# Redesigning a nanobody against a halobacterial cupin domain

The starting design was a 119-residue nanobody (VHH) modelled against a cupin domain-containing protein from Halobacteria. All structures and effects on binding described here were inferred by computation, and none was observed experimentally.

Target sequence: MSDEPNEAREPRESHTSRIVRPADDWTGESDDGSRWKRLAQLAGGDRLGCTLEELLPGHDPLPYHYHTANEEAMYVLDGRGTLRTPAGEAEVRAGDYVSFPVGEDGAHTVENASQTPLRYLAVSTMIEPDVVVYPDEETLCVNVGAAPGRPRGEFTLRKSFSMRDGSDV

Starting nanobody: EVQLVESGGGVVQPGGSLRLSCAASGSSGVVSIMAWYRQAPGKQRELVALIKSGGTTTSADSVKGRFTISRVNAKDTVYLQMNSLRPEDTALYYCYMKFVYDHESDDYWGQGTLVTVSS

Modelled complex:
């Protein structure tokens, strides 16, 4: 009996560990030095997103948004942030947990208006397809083949639409 | 591929007004920042005015009170209303937009529209 060609039975030198350690490289860095480490992706997770975010003071925040299929949350590890939600603005600090449910009630953006780094875990489901809605920009963005915590790949479909174009009949 | 299309440049006398506009086509993601930059002959490109998606603006000191930036988010369009124009405002004016998605960002520049302020 010949064995089928399957590499899953052999150990690989670069096999992904299920443990991501503080000394492991950051996934990326912005021009202002803010950084992120995609913990779930590095550890082989495929349903729970988790990204360590480090926002330096004055970092341009992600636009105010919500998801139609994915729940998100944040847990603050260090520093202070200014959080905008439908309920208004609030400060978040180390030890705070914030839930961002599916839909308009989960709309949010976080910025670091303080003078020290803000570090938090960004947690999510990884459901696709998903639509991200940006109320301030009156834009929605359809995503297939990507999800919060899982970056796009070669076959990702991503398209943005004006919300006003969908207002007819 | 995103393309930025500028319009509204021209020749005006000192004290006159112009309105620049710039619209994006082919978008993927969302525009977090829209801005106008300018470059006079022999000088470095400088920021004129910037507007974030939430409406916060920043302007160069040399144009405060005279120039107003605004945006129409649903059309990915930015405007620069230029009042009380001076000869030193003569420059090639560039539209800039920063598109974002997650940790990805892409910067786009227009080809520039010439503003000439002369007697």
């Amino acid at each position: 009996m010949s064995d089928e060609p399957n590499e899953a039975r052999e150990p690989r030198e670069s096999h992904t560990s299920r443990i991501v350690r503080p000394a492991d490289d950051w996934t990326g860095e912005s021009d202002d030095g803010s950084r992120w480490k995609r913990l779930a992706q590095l550890a082989g997770g495929d349903r729970l997103g988790c990204t360590l975010e480090e926002l330096l003071p004055g970092h341009d925040p992600l636009p105010y948004h919500y998801h139609t299929a994915n729940e998100e949350a944040m847990y603050v590890l260090d520093g202070r942030g200014t959080l905008r939600t439908p309920a208004g603005e609030a400060e978040v600090r180390a030890g705070d947990y914030v839930s961002f449910p599916v839909g308009e009630d989960g709309a949010h953006t976080v910025e670091n208006a303080s003078q020290t780094p803000l570090r938090y875990l960004a947690v999510s489901t990884m459901i696709e397809p998903d639509v991200v809605v940006y109320p301030d920009e009156e834009t929605l963005c359809v995503n297939v083949g990507a999800a919060p915590g899982r970056p796009r790949g070669e076959f990702t479909l991503r398209k943005s639409f004006s919300m006003r174009d969908g207002s007819d009949v | 591929e995103v393309q930025l299309v500028e319009s509204g440049g021209g020749v005006v006398q000192p004290g006159g007004s112009l309105r620049l506009s710039c619209a994006a086509s082919g978008s993927s993601g969302v525009v977090s920042i829209m801005a106008w930059y300018r470059q006079a002959p022999g000088k470095q490109r400088e920021l004129v005015a910037l507007i974030k998606s939430g409406g916060t603006t920043t302007s160069a000191d040399s144009v405060k009170g005279r120039f107003t930036i605004s945006r129409v988010n649903a059309k990915d369009t930015v405007y620069l209303q230029m009042n009380s124009l001076r000869p030193e405002d003569t420059a090639l004016y560039y539209c800039y937009m920063k598109f974002v998605y997650d940790h990805e960002s892409d910067d786009y520049w227009g080809q520039g529209t010439l503003v000439t302020v002369s007697s």

Numbering is sequential along each chain and follows no antibody scheme. All three binding loops met the target. In CDR1, the Gly29 backbone hydrogen-bonded to target Ser160, and Val30 lay against target Pro63, Tyr134 and Glu137. In CDR2, Lys52 formed a salt bridge with target Asp60, and Ser53 hydrogen-bonded to target Glu137. In CDR3, Val100 touched target Pro63, Tyr101 lay along target Cys141, Asn143 and Arg158, and His103 rested on target Trp36 and Glu53. The same loop's Asp102 paired with target Arg38, and its Glu104 with target Arg152 and Arg158.

Each trial made swaps in the parent sequence, meaning the best nanobody so far, and was compared with it.

Trial 1. The swaps p.Thr58Glu, p.Val100Ala and p.Asp102Trp gave a poorer predicted binder. In CDR3, the shorter Ala100 only grazed target Pro63, while Trp102 exchanged the salt bridge to target Arg38 for packing against target His67, Ala147 and Pro148. Position 58, in CDR2, made no lasting contact either way. The pose shifted, and although the binder's Glu104 took over target Arg38, its Tyr101 left target Cys141 and Asn143.

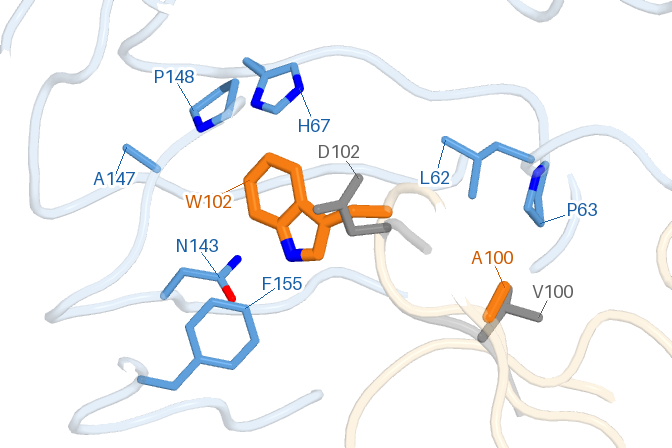
The swaps p.Asp102Trp and p.Val100Ala near target Pro63, His67 and Pro148, with old side chains gray, new ones orange and target residues blue. Only one of the repeated predictions is pictured each time, with dashes for its possible hydrogen bonds; some don't hold up in repeat predictions, and the text doesn't count them.

Trial 2. With p.Val31Lys and p.Glu104Trp, the nanobody was a far poorer predicted binder. It could not be placed reliably, so its contacts were unknown. Val31 in CDR1 had only brushed target Glu137, whereas Glu104 had paired with target Arg152 and Arg158. Replacing that carboxylate with a bulky neutral ring was a plausible cause, though the lysine may have contributed.

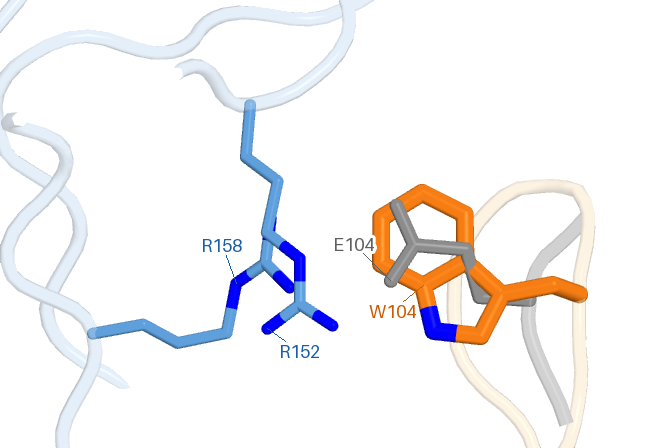
The swap p.Glu104Trp, laid onto the parent's pose, beside target Arg152 and Arg158.

Trial 3. A poorer predicted binder came from p.Ser28Phe and p.Asp102Trp. Ser28 in CDR1 had skimmed target Arg158 and Ser160, and the much larger phenylalanine merely skimmed the latter. Trp102 settled against target His67, Val132, Ala147 and Pro148 and hydrogen-bonded to the Ala147 backbone. This apparently did not repay the loss of its salt bridge and of the contact between binder Tyr101 and target Asn143.

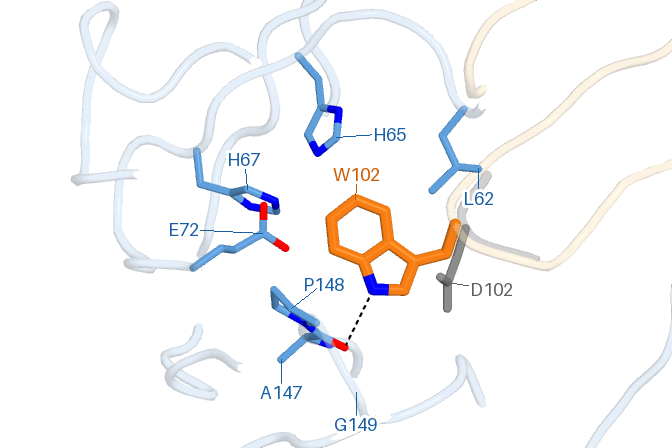
The swap p.Asp102Trp near target His67, Ala147 and Pro148.

Trial 4. Pairing p.Asp102Trp with p.Glu104Asp produced a poorer predicted binder. Trp102 again lay on the target patch around Ala147. Asp104 kept the negative charge but was a methylene shorter, and it paired with target Arg38 in place of Arg152 and Arg158, though it still touched Arg152. The loop thus had less charge to offer a cluster of arginines, which may explain the decline.

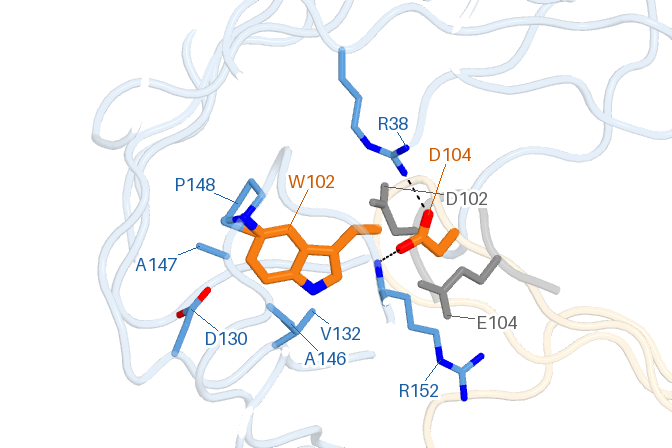
The swaps p.Asp102Trp and p.Glu104Asp among target Arg38, Ala147, Pro148 and Arg152.

Trial 5. The swaps p.Gly29Ala and p.Val100Ile made a much poorer predicted binder. No dependable pose emerged. Gly29 had offered its backbone to target Ser160, and Val100 had rested on target Pro63. Each swap added just one carbon, and the earlier contacts did not explain so large a decline.

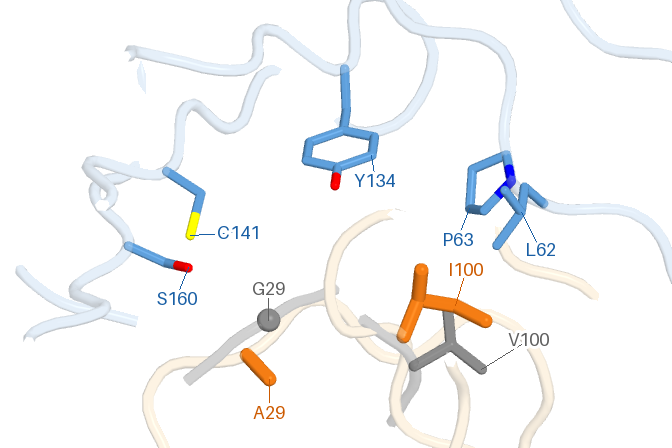
The swaps p.Gly29Ala and p.Val100Ile with target Pro63, Tyr134 and Ser160.

Trial 6. The variant carrying p.Ser27Arg, p.Val31Ala and p.Asp102Ala was a poorer predicted binder. In CDR1, the long Arg27 hydrogen-bonded to target Thr139 and lay against target Ser160 and Val169, where serine had hardly made contact. Ala31 lost its light touch on target Glu137, and Ala102 could not pair with target Arg38. The two truncations may have outweighed the gains, which included a salt bridge from binder Lys98 to target Asp31.

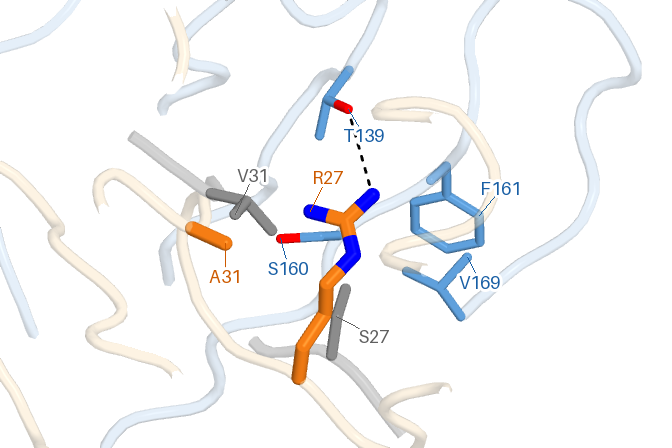
The swaps p.Ser27Arg and p.Val31Ala near target Thr139, Ser160 and Val169.

Trial 7. Together, p.Ser28Phe and p.Val30Pro yielded a poorer predicted binder. Pro30 kept valine's contacts with target Pro63, Tyr134 and Glu137, while Phe28 engaged target Ser160 through its backbone alone. The losses appeared in CDR3, where Val100 left target Pro63 and Tyr101 lost its hydrogen bond to target Asn143. Changing one loop seemed to have unsettled another.

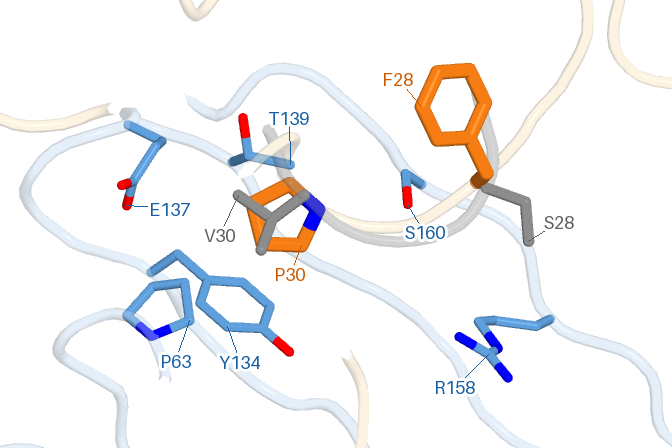
The swaps p.Val30Pro and p.Ser28Phe with target Pro63, Tyr134, Glu137 and Ser160.

Trial 8. The swaps p.Val100Ala and p.Tyr101Phe left the nanobody a poorer predicted binder. Ala100 no longer reached target Pro63. Phe101 still lay on target Asn143 and Arg158, but it lost target Cys141 and, lacking a hydroxyl, the hydrogen bond to Asn143. Both swaps removed contacts without supplying replacements.

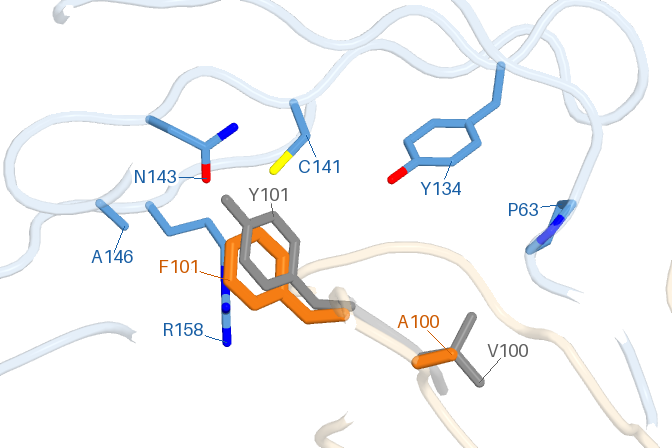
The swaps p.Tyr101Phe and p.Val100Ala near target Pro63, Cys141, Asn143 and Arg158.

Trial 9. Combining p.Val30Pro with p.Asp102Trp resulted in a poorer predicted binder. Pro30 preserved valine's packing, and Trp102 spread across a broad target surface including His67, Val132, Asn143 and Pro148. However, the salt bridge to target Arg38 disappeared, as did the hydrogen bonds from binder Gly29 and Tyr101. Trp102 had now accompanied a decline with several different partners, suggesting that its extensive packing came at a cost, although it was never tested alone.

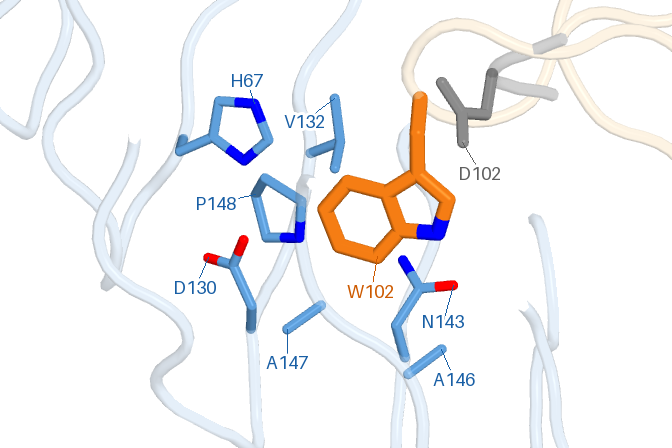
The swap p.Asp102Trp against target His67, Val132, Asn143 and Pro148.

Trial 10. With p.Ile33Glu and p.His103Val, the nanobody was about as good a predicted binder as the parent sequence, which was retained. Glu33 in CDR1 brought a like charge close to target Asp60. Val103 still rested on target Trp36 and Glu53 but lacked histidine's hydrogen bonds to target Arg38 and Glu53. New contacts may have compensated, as binder Val100 reached target Leu62 and binder Tyr101 moved from target Asn143 to Arg152.

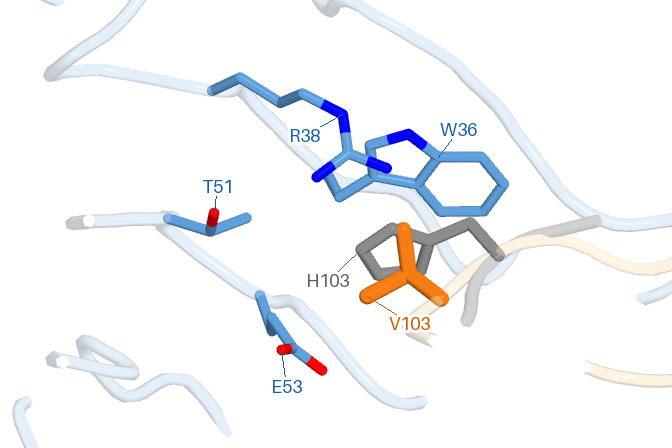
The swap p.His103Val beside target Trp36, Arg38 and Glu53.

Trial 11. The swaps p.Ile33Thr and p.Lys52Arg gave a better predicted binder. Isoleucine had only grazed target Asp60, but the threonine hydroxyl hydrogen-bonded to it. Arg52 lay against the same aspartate, though without lysine's salt bridge in this model. The binder's Ser32 also hydrogen-bonded to target Asp60, and its Ser32 and Ser53 met target Pro63. Surrounding the carboxylate with hydrogen-bond donors probably helped, and both swaps entered the parent sequence.

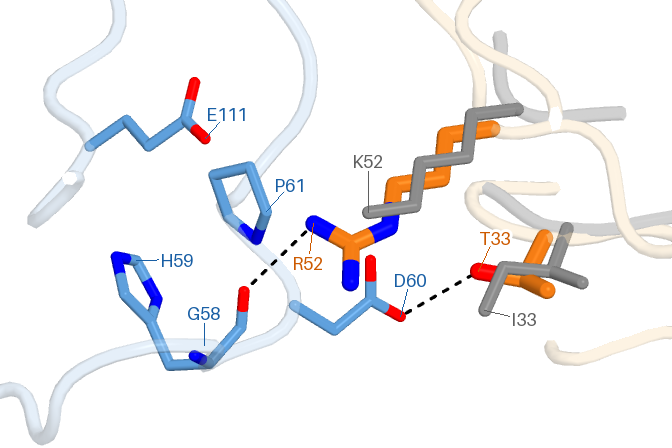
The swaps p.Lys52Arg and p.Ile33Thr at the target loop containing His59, Asp60 and Pro61.

Trial 12. A better predicted binder followed from p.Val30Pro, p.Val100Lys and p.Asp102Gly. Pro30 stayed on target Pro63 and Tyr134. Lys100 gave up valine's contact with target Pro63, laying its chain along target Leu62 and hydrogen-bonding to the backbone of target Asp60. Gly102 surrendered the salt bridge to target Arg38, which gained a hydrogen bond from binder His103, and binder Lys98 paired with target Asp31. Lysine suited the acidic target loop, and glycine may have eased the CDR3 turn, but their effects could not be separated. All three swaps were carried forward, showing that Asp102 was dispensable in this setting.

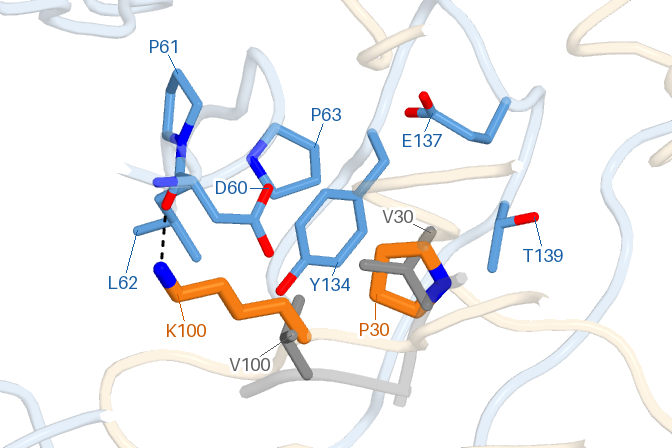
The swaps p.Val30Pro and p.Val100Lys with target Asp60, Leu62, Pro63 and Tyr134.

Trial 13. Introducing p.Ser32Glu and p.Arg52Pro made a far poorer predicted binder. The model found no trustworthy placement. In the parent's model, Ser32 had hydrogen-bonded to target Asp60, while Arg52 had formed a salt bridge with it and bonded to the backbone of target Gly58 and His59. Glutamate would probably repel that aspartate, and proline could supply none of those bonds and might also distort CDR2.

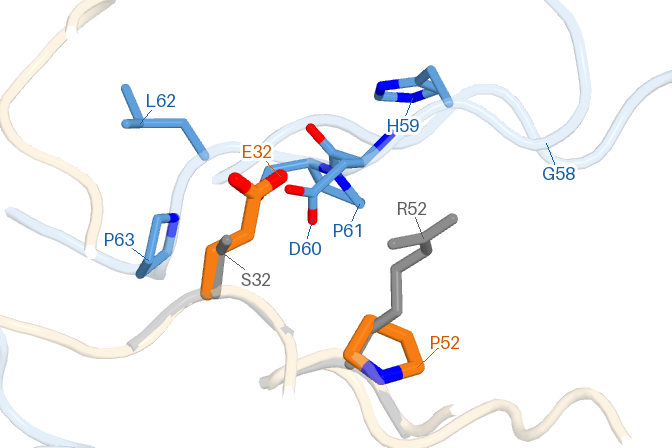
The swaps p.Arg52Pro and p.Ser32Glu, laid onto the parent's pose, near target Gly58, His59, Asp60 and Pro63.

Trial 14. The nanobody became a better predicted binder with p.Ser28Asp and p.Gly29Phe. Ser28 had touched target Ser162, whereas Asp28 formed a salt bridge with target Arg158 and a hydrogen bond with target Ser160. Phe29 made no lasting target contact, so any contribution from it was probably indirect. The pose shifted, bringing binder Ser27 onto target Ser160 and Phe161 and moving binder Pro30 from target Pro63 and Tyr134 to Glu137. Binder Ser32 lost its bond to target Asp60. The new charge pair was the likeliest benefit, and both swaps joined the parent sequence.

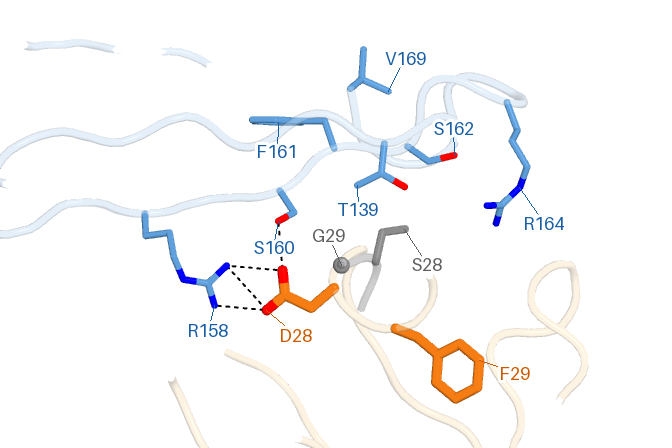
The swaps p.Ser28Asp and p.Gly29Phe near target Thr139, Arg158, Ser160 and Ser162.

Trial 15. The swaps p.Asp28Phe and p.Thr58Ile produced a poorer predicted binder. Phe28 lay on target Arg158 and Ser160 and bonded to the serine through its backbone, but could not form the salt bridge. Position 58 remained without a steady partner. The lost charge pair therefore seemed responsible, despite new hydrogen bonds from binder Ser27 and Tyr101.

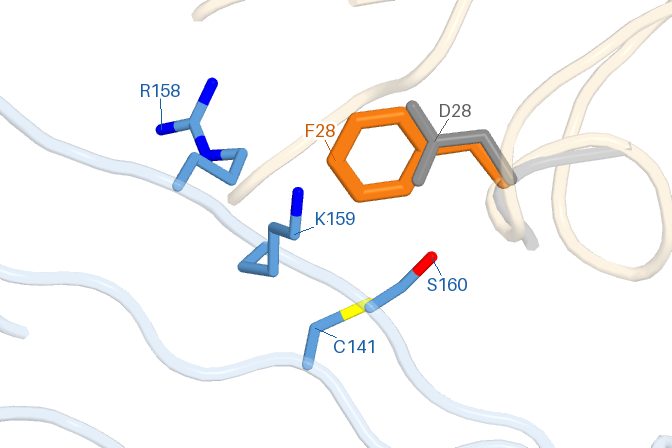
The swap p.Asp28Phe beside target Arg158 and Ser160.

Trial 16. A variant with p.Asp28Phe, p.Thr58Glu and p.Asp107Glu was a poorer predicted binder. Phe28 covered target Cys141, Arg158, Lys159 and Ser160 but lost aspartate's polar bonds. Neither position 58 nor position 107, in CDR3, held a target contact before or after. This strengthened the inference that position 28 benefited more from charge than from bulk.

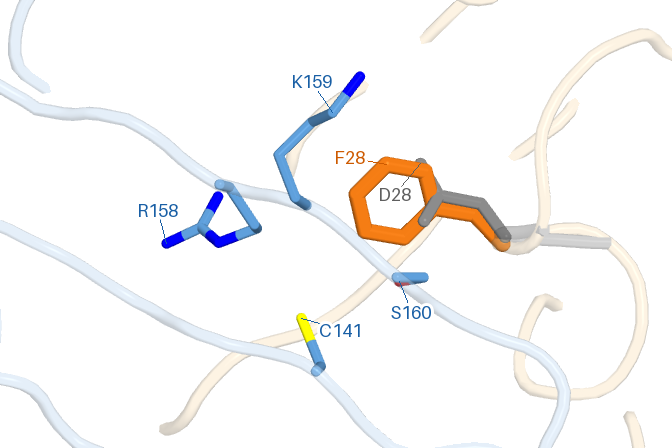
The swap p.Asp28Phe against target Cys141, Arg158, Lys159 and Ser160.

Trial 17. With p.Ser27Tyr, p.Phe99Lys and p.Tyr101Leu, the result was a poorer predicted binder. Tyr27 extended serine's contacts to target Ser162, and Leu101 rested on target Arg158, where tyrosine had only brushed target Arg152. In CDR3, Lys99 traded phenylalanine's packing on target Cys141 and Arg158 for a hydrogen bond to target Ser160. The salt bridges from binder Asp28 to target Arg158 and from binder Lys100 to target Asp60 both vanished. Placing a positive charge near the arginine may have contributed.

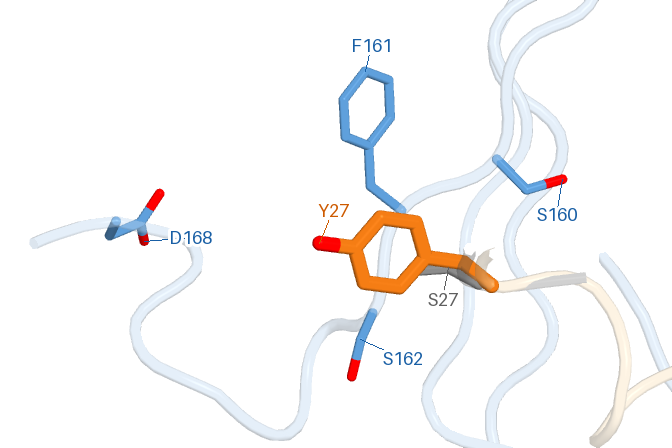
The swap p.Ser27Tyr near target Ser160, Phe161 and Ser162.

The best design was that of trial 14, a far better predicted binder than the start, with a confidently modelled interface. It carried p.Ser28Asp, p.Gly29Phe, p.Val30Pro, p.Ile33Thr, p.Lys52Arg, p.Val100Lys and p.Asp102Gly.

Final nanobody: EVQLVESGGGVVQPGGSLRLSCAASGSDFPVSTMAWYRQAPGKQRELVALIRSGGTTTSADSVKGRFTISRVNAKDTVYLQMNSLRPEDTALYYCYMKFKYGHESDDYWGQGTLVTVSS

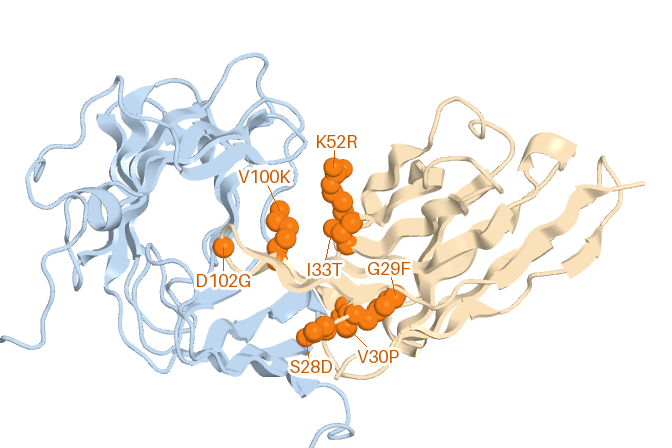
The whole final complex, with the target pale blue, the binder pale orange and side chains that differ from the start shown as orange spheres.

For this target, the predictions favored matching charge on two surfaces. The target loop around Asp60 suited basic side chains, with binder Arg52 and Lys100 both forming salt bridges in the final model. The target's arginines suited acids: binder Asp28 paired with Arg158, Glu104 with Arg38, and Asp106 with Arg152 and Arg158. Packing completed the interface, with binder Pro30 on target Glu137, Val31 on target Tyr134, Glu137 and Thr139, Phe99 on target Cys141 and Arg158, and His103 on target Trp36 and Glu53.

The predictions disfavored variants with phenylalanine at binder position 28, tryptophan at 102 or 104, lysine at 99, or glutamate at 32 together with proline at 52. Because swaps were always made in groups, these preferences remained inferences, but larger contact patches repeatedly failed to make up for lost charge pairs.